# Fitting an antibody to a helix and loop of a DUF1902 protein

The surface covered by this antibody was the end of a helix, where acidic side chains sat beside an exposed leucine, together with the loop that followed and the nearby N-terminus. It belonged to a DUF1902 domain-containing protein from the Rhizobium/Agrobacterium group. Every structure and binding outcome here was computed, not measured.

Target sequence: MTSIMSIIVHATWDEEASVWVATSNDIEGLAVEADTMEELEPKVKAALTDLIELNGTSSPLQDIPVYIMSEQLSRIPNSRRA

Starting antibody Fv: VH: QVQLQESGPGLVKPSETLSLTCTVSGFPSDSGATHWVRQAPGKGLEWLGVITSSGQTKYNTPFTSRLTISVDTSKNQFSLKLSSVTAADTAVYYCARKDENGDMHWGQGTLVTVSS VL: EIVLTQSPDFQSVTPKEKVTITCRASQSINNILHWYQQKPDQSPKLLIKHASTLVSGIPSRFSGSGSGTDFTLTINSLEAEDAATYYCQQTHTAPYTFGQGTKLEIK

Predicted complex (target, then binder):
Amino acid sequence: MTSIMSIIVHATWDEEASVWVATSNDIEGLAVEADTMEELEPKVKAALTDLIELNGTSSPLQDIPVYIMSEQLSRIPNSRRA
Amino acid sequence: QVQLQESGPGLVKPSETLSLTCTVSGFPSDSGATHWVRQAPGKGLEWLGVITSSGQTKYNTPFTSRLTISVDTSKNQFSLKLSSVTAADTAVYYCARKDENGDMHWGQGTLVTVSS
Amino acid sequence: EIVLTQSPDFQSVTPKEKVTITCRASQSINNILHWYQQKPDQSPKLLIKHASTLVSGIPSRFSGSGSGTDFTLTINSLEAEDAATYYCQQTHTAPYTFGQGTKLEIK
Repeated sequence: MTSIMSIIVHATWDEEASVWVATSNDIEGLAVEADTMEELEPKVKAALTDLIELNGTSSPLQDIPVYIMSEQLSRIPNSRRA
Repeated sequence: QVQLQESGPGLVKPSETLSLTCTVSGFPSDSGATHWVRQAPGKGLEWLGVITSSGQTKYNTPFTSRLTISVDTSKNQFSLKLSSVTAADTAVYYCARKDENGDMHWGQGTLVTVSS
Repeated sequence: EIVLTQSPDFQSVTPKEKVTITCRASQSINNILHWYQQKPDQSPKLLIKHASTLVSGIPSRFSGSGSGTDFTLTINSLEAEDAATYYCQQTHTAPYTFGQGTKLEIK
């Protein structure tokens, strides 16, 4: 089992709920929602801190880098000939 | 100024529920976690469990059926209840919490004696 | 559960001498081990976090080392006020656990 040197958080837009949802493959149990990315970031940091306190951490770092990556699908209209 | 203070009855009868409160002040954030640890007279330290500010808990395995840790964020109070106590639960009970530097601060502890 | 075994259980030491206390973990805990001092009738006091980081306000005669499974607390030039019981603690994996303690007395 390798030590965690950083935490990658994936933020995906949930169309049906109209919220960003944050999860991570590096930290089990992360599930955070917010209306905007600006609101999501502090919630993610607080939730990660809580999960580390609840379960411990294998990271040797005093401060663990966190990367928050977001993904959103959008569409543009295609022109038509009349 | 970081301060933690445990309080509760010093004497509890066997089979009853031990109930303690930890009052916390001087911490900069509501996002911290509070731990409970006990120490039987003349013995070592035993971690009981932890609660986050959001109310999530993790308990040490021997206590999962008897221990409840809860929080009242409006009062900055954390509660511990241990049911069905025996003489083996006689101990000094501590609450502890990290400050903003990650350094753990402990309350003064409260002795609970389980006796008929 | 991760078991921490300290050595020795008890040590009687002359002032000004160097004291070494060890803590061995039953599995690797990286550097996620902490050292506490507890004087009689007092709560535990954190000395060292993450194996080697000295906590603010703790005298520099205290130091820690180790990683993986073997850890050492060192007191260079012991002072009378250092008479206490010392505990190691791991927070790598819940449930968090403490060593059984090492009692230091002054000759």

Residues are numbered sequentially along each chain, without an antibody numbering scheme.

In the starting model, VH held the helix. VH His35 and Lys98 met target Glu53 with a hydrogen bond and a salt bridge, while VH Val50, Thr52, Gln56 and Lys58 gathered around target Leu54. VL followed the target from the helix's last turn out to Gln62. This antibody was the first running best.

## Design 1: VL Asn30Tyr, Ile32Gln and Ala94His

Together, VL Asn30Tyr, Ile32Gln and Ala94His were predicted to weaken binding. Asn30 had hydrogen-bonded to target Ser3 and Ser58, Ile32 had rested on target Thr57, and Ala94 had paired backbones with target Asn55. The variant could not be placed reliably, leaving its contacts unknown and no single edit to blame.

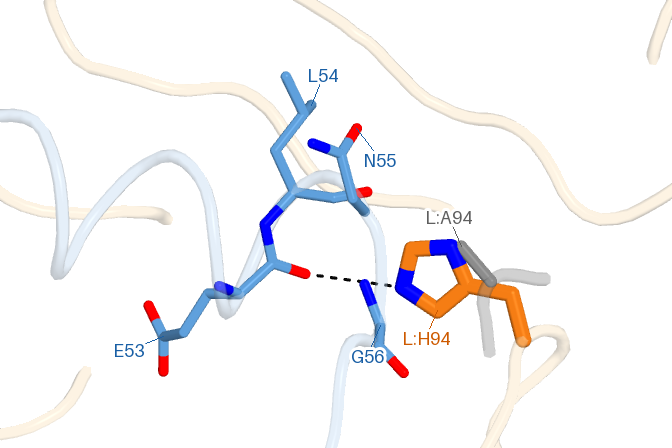
VL Ala94His beside target Glu53 to Gly56, with the old side chain gray, the new one orange and target residues blue. These views use one predicted model apiece and draw its polar contacts as dashes; some don't hold up in repeat predictions, and the text doesn't count them.

## Design 2: VH Ala33Asn

VH Ala33Asn brought a large predicted loss. In CDR-H1, the alanine's methyl group had lain against target Glu53. No dependable arrangement emerged for asparagine, but a larger, polar side chain may have crowded the glutamate where other VH residues already held it.

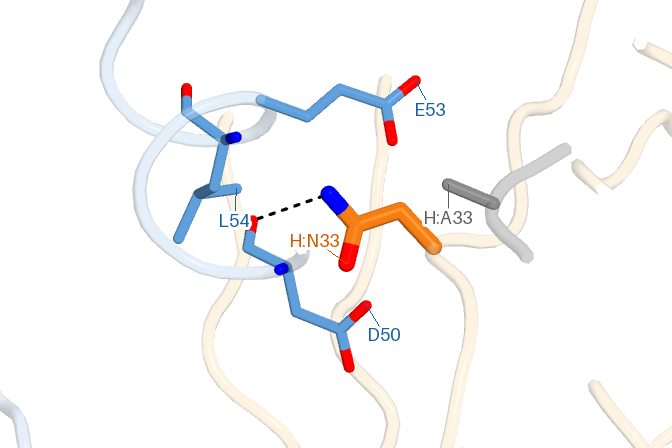
VH Ala33Asn with target Asp50, Glu53 and Leu54.

## Design 3: VH Thr52Gly and VL Asn31Tyr

Pairing VH Thr52Gly with VL Asn31Tyr was expected to reduce affinity. Thr52 had touched target Asp50 and Leu54, and Asn31 had hydrogen-bonded to the backbone of target Pro60. The new geometry was uncertain, so the cause could have been lost packing on the helix, added bulk at the loop, or both.

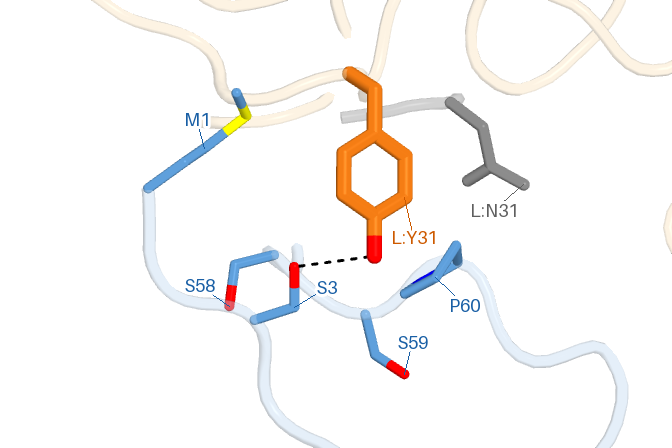
VL Asn31Tyr near target Met1, Ser3 and Ser58 to Pro60.

## Design 4: VH Lys58Arg and VL Asn30His

With VH Lys58Arg and VL Asn30His, predicted binding was essentially unchanged. Arginine kept the lysine's contacts with target Leu54 and Asn55 and added a hydrogen bond to the Leu54 backbone. Histidine leaned on target Ser3 and Ser58, giving up the asparagine's hydrogen bonds. The effects may have cancelled, and neither edit was kept.

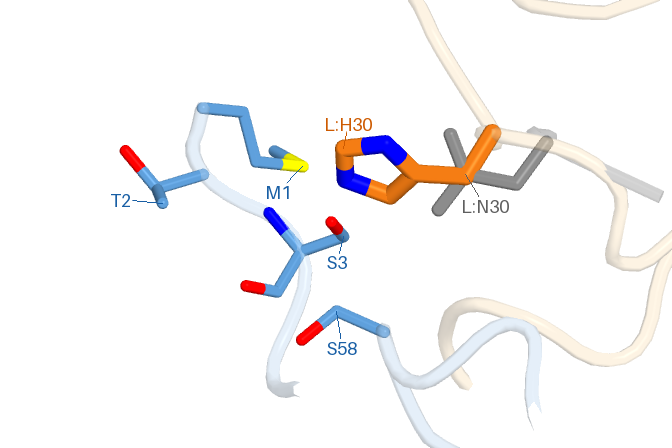
VL Asn30His with target Met1, Thr2, Ser3 and Ser58.

## Design 5: VL Ala94His

On its own, VL Ala94His was predicted to destabilize the complex. This CDR-L3 position traded its backbone pairing with target Asn55 for hydrogen bonds to the backbone of target Glu53, Leu54 and Gly56. Other contacts appeared too, but the salt bridge from VH Lys98 to target Glu53 vanished, as did VL hydrogen bonds to target Ser58 and Gln62. Making room for the ring seemed to shift the whole interface.

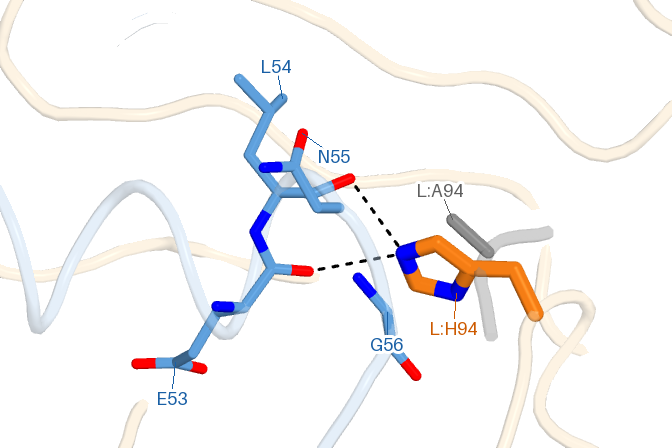
VL Ala94His among target Glu53, Leu54, Asn55 and Gly56.

## Design 6: VL Ala94Ser

VL Ala94Ser left expected affinity about where it was. Serine reproduced the alanine's backbone hydrogen bond and packing with target Asn55, suggesting that it was small enough to fit without adding much. The starting antibody remained the running best.

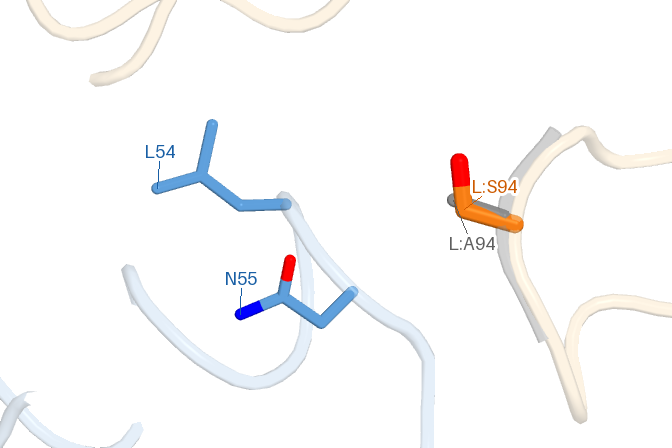
VL Ala94Ser next to target Leu54 and Asn55.

## Design 7: VL Ile32Phe

VL Ile32Phe was predicted to weaken binding sharply. The CDR-L1 isoleucine had sat against target Thr57, and the phenylalanine variant found no trustworthy placement. Since both side chains are hydrophobic, the likely problem was shape, with a broad, rigid ring replacing a compact branched group.

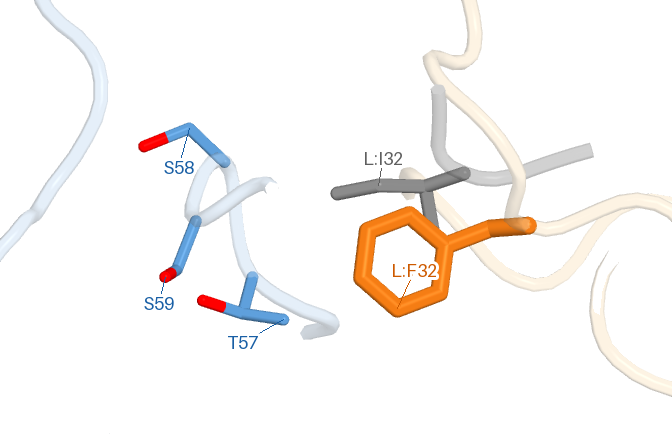
VL Ile32Phe alongside target Thr57, Ser58 and Ser59.

## Design 8: VH Thr52Val

VH Thr52Val gave a predicted gain and became the running best. Valine covered target Asp50 and Leu54 just as threonine had, and the backbones of its CDR-H2 neighbours, Ser53 and Ser54, now hydrogen-bonded to target Asp50. Swapping a hydroxyl for a methyl preserves shape while removing polarity, which probably suited the leucine and let the loop settle against the aspartate.

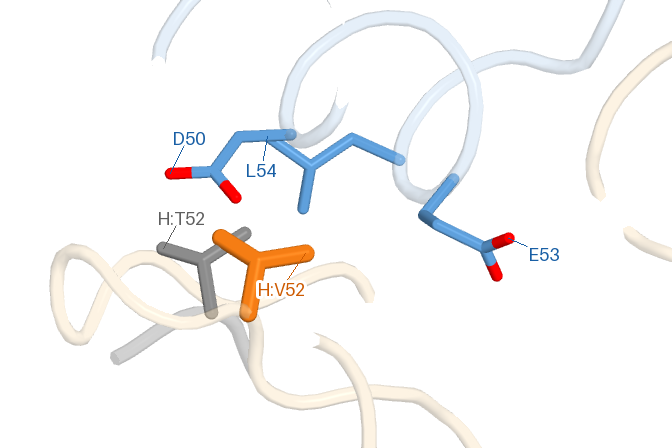
VH Thr52Val with target Asp50, Glu53 and Leu54.

## Design 9: VL Asn31Met, His92Tyr and Ala94Ser

The combination of VL Asn31Met, His92Tyr and Ala94Ser was expected to enhance affinity, and all three edits joined the running best. Met31 stayed on target Pro60. Tyr92 retained the contacts with target Thr57 and Ser58 but not Met1, and Ser94 added a hydrogen bond to the backbone of target Leu54.

Elsewhere, VL Ile32 reached target Ser59 and Pro60, and the VH Asn101 backbone bonded to target Gln62. VH Lys58 let go of target Leu54, and VL Asn30 of target Ser58. Ser94 had been neutral alone, so the benefit may have come from the other edits or from the new context.

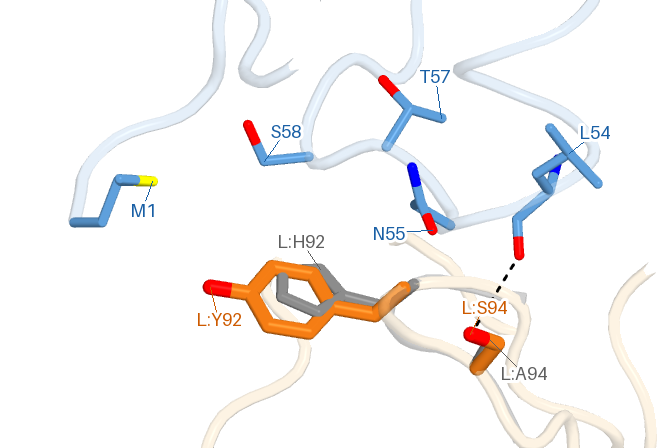
VL His92Tyr and Ala94Ser with target Met1, Leu54, Asn55, Thr57 and Ser58.

## Design 10: VH Gly32Ser and Ala33Gly

VH Gly32Ser and Ala33Gly were jointly predicted to stabilize the complex, making this the running best. Where Gly32 had made no lasting contact, serine hydrogen-bonded to target Asp50, although VH Ser53 lost a bond to that residue. Gly33 only grazed target Glu53. Removing the methyl may have made room for the serine to approach, but the edits were not tested separately.

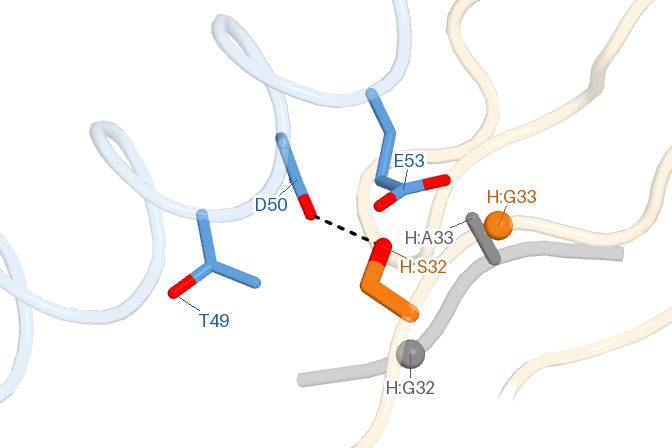
VH Gly32Ser and Ala33Gly near target Thr49, Asp50 and Glu53.

## Design 11: VH Ser54Arg

Predicted affinity held steady with VH Ser54Arg, which was not carried forward. Arginine kept the backbone hydrogen bond to target Asp50, replaced the serine's side-chain bond with a salt bridge, and touched target Ala47. Meanwhile, VL Asn30 lost its bond to target Ser3. The cost of desolvating and ordering a long side chain may have offset the charge pairing.

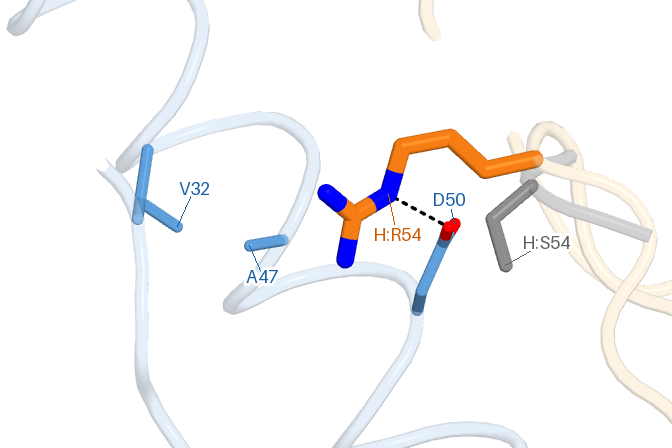
VH Ser54Arg with target Val32, Ala47 and Asp50.

## Design 12: VH Val52Arg, VH Ser54Asp and VL Tyr96Ile

A large predicted loss followed from VH Val52Arg, VH Ser54Asp and VL Tyr96Ile. The modelled complex was too uncertain to read, but each edit carried a plausible cost. Arginine put bulk and charge where valine had met target Leu54, and aspartate brought a like charge toward target Asp50. Isoleucine removed the tyrosine that had hydrogen-bonded to the target backbone at Ile52, Glu53, Asn55 and Gly56.

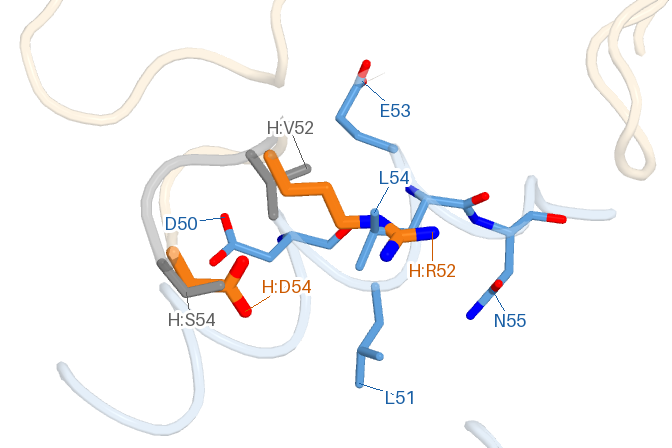
VH Val52Arg and Ser54Asp laid onto the earlier design's pose, beside target Asp50, Leu51, Glu53, Leu54 and Asn55.

## Design 13: VH Ser32Thr, VH Gly33Gln and VL Ser94Pro

VH Ser32Thr, VH Gly33Gln and VL Ser94Pro were expected to reduce affinity greatly. Ser32 had bonded to target Asp50, Gly33 had sat by target Glu53, and Ser94 had bonded to target Leu54 and Asn55. Without a reliable structure, the reasons remained tentative: glutamine may have crowded the helix, and proline lacks the backbone NH needed to donate a hydrogen bond.

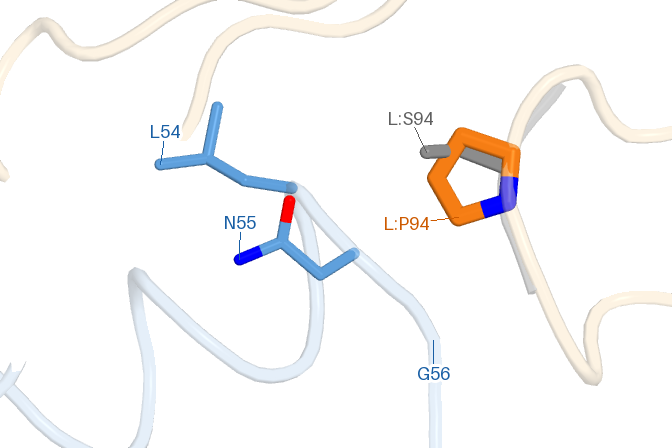
VL Ser94Pro laid onto the earlier design's pose, beside target Leu54, Asn55 and Gly56.

## Design 14: VH Lys58Val and VL Ser94Asn

Combining VH Lys58Val with VL Ser94Asn was predicted to destabilize the complex severely. Valine touched target Leu54 but could not replace the lysine's hydrogen bond to target Asn55. Asn94 preserved the serine's hydrogen bonds, yet both it and VL Tyr96 stopped packing against target Asn55. Bonds from VL Tyr96 to target Ile52 and from the VH Ser54 side chain to target Asp50 also disappeared. Either edit could have loosened the hold on the helix end.

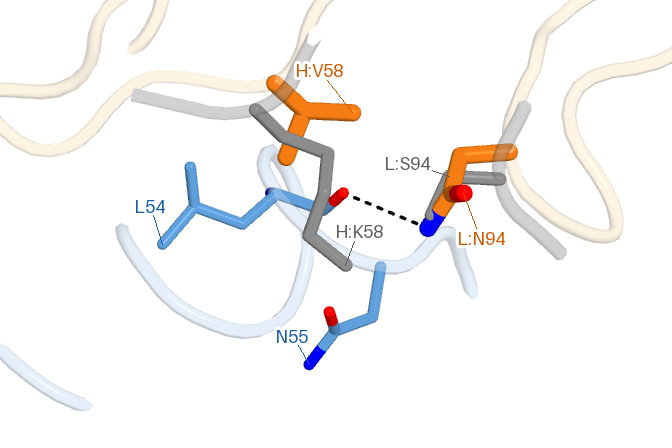
VL Ser94Asn and VH Lys58Val around target Leu54 and Asn55.

## Design 15: VH Ser53Phe

VH Ser53Phe made no appreciable difference to predicted binding, so the running best stood. Serine had scarcely reached target Asp50, whereas phenylalanine hydrogen-bonded to it through the backbone. The ring found no evident partner, which may explain why so large a change mattered so little.

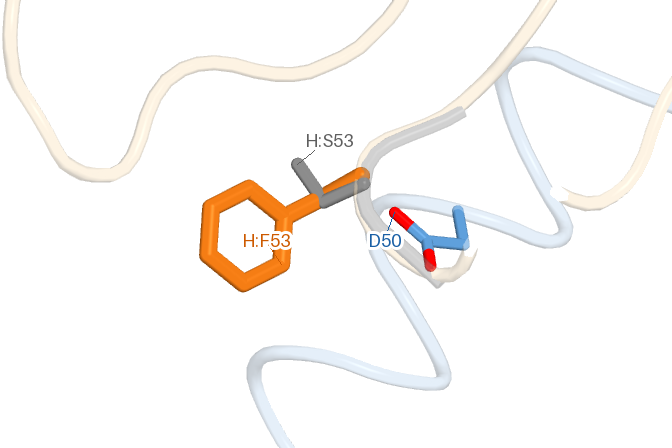
VH Ser53Phe beside target Asp50.

## Design 16: VH Asn101Arg

Neither a gain nor a loss was predicted for VH Asn101Arg, and it was not kept. Both versions of this CDR-H3 residue bonded to target Gln62 through the backbone, a contact apparently indifferent to the swap.

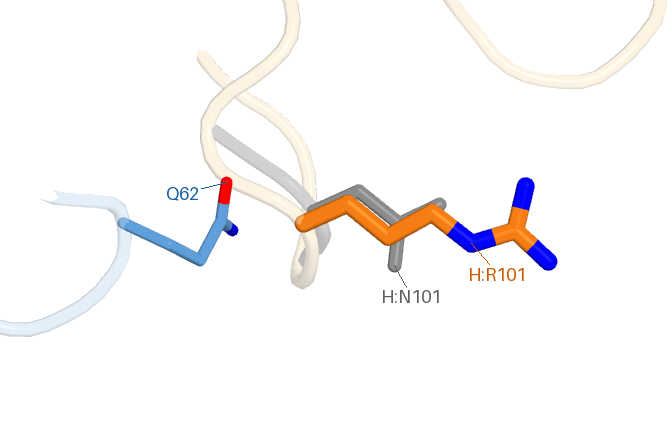
VH Asn101Arg beside target Gln62.

## The overall best design

Design 10 was the overall best, with a confidently modelled interface and a large predicted gain over the start. It carried VH Gly32Ser, Ala33Gly and Thr52Val, along with VL Asn31Met, His92Tyr and Ala94Ser.

Final antibody Fv: VH: QVQLQESGPGLVKPSETLSLTCTVSGFPSDSSGTHWVRQAPGKGLEWLGVIVSSGQTKYNTPFTSRLTISVDTSKNQFSLKLSSVTAADTAVYYCARKDENGDMHWGQGTLVTVSS VL: EIVLTQSPDFQSVTPKEKVTITCRASQSINMILHWYQQKPDQSPKLLIKHASTLVSGIPSRFSGSGSGTDFTLTINSLEAEDAATYYCQQTYTSPYTFGQGTKLEIK

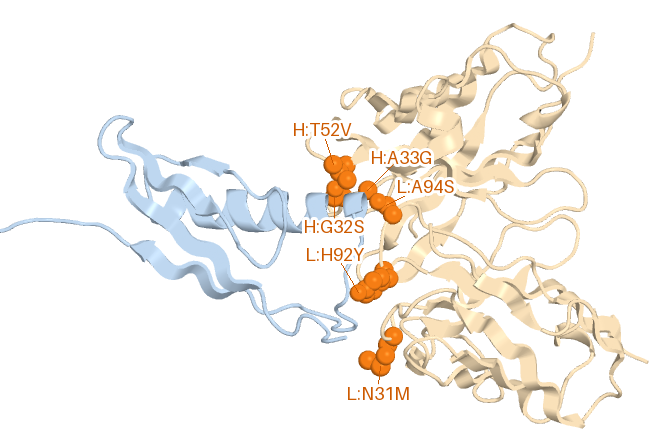
The whole final complex, with the target pale blue, the binder pale orange and side chains that differ from the start as orange spheres.

## What this target wants from a binder

On the helix, the predictions favored polar partners for the acids and compact hydrophobic cover for the leucine. VH Ser32 and Ser54 served target Asp50, VH His35 and Lys98 held target Glu53, and VH Val50 and Val52 covered target Leu54. Valine at VH 52 was the only edit to give a predicted gain by itself.

At the helix end and along the loop, the favored designs largely recognized the target's backbone, using VL Tyr96, a small residue at VL 94 and the main chain of VL 91 and 92. VH Lys58 supplied a hydrogen bond to target Asn55, while aliphatic VL Met31 and Ile32 lay against target Pro60.

The predictions argued against enlarging the close-fitting positions, as with asparagine at VH 33, phenylalanine at VL 32 or histidine at VL 94. Removing VL Tyr96 or the long, basic side chain at VH 58 also looked risky, though only combined edits tested this. Larger residues at VH 53, 54 and 101 were tolerated without predicted benefit. Overall, the models favored a close fit that preserved the hydrogen bonds around the end of the helix.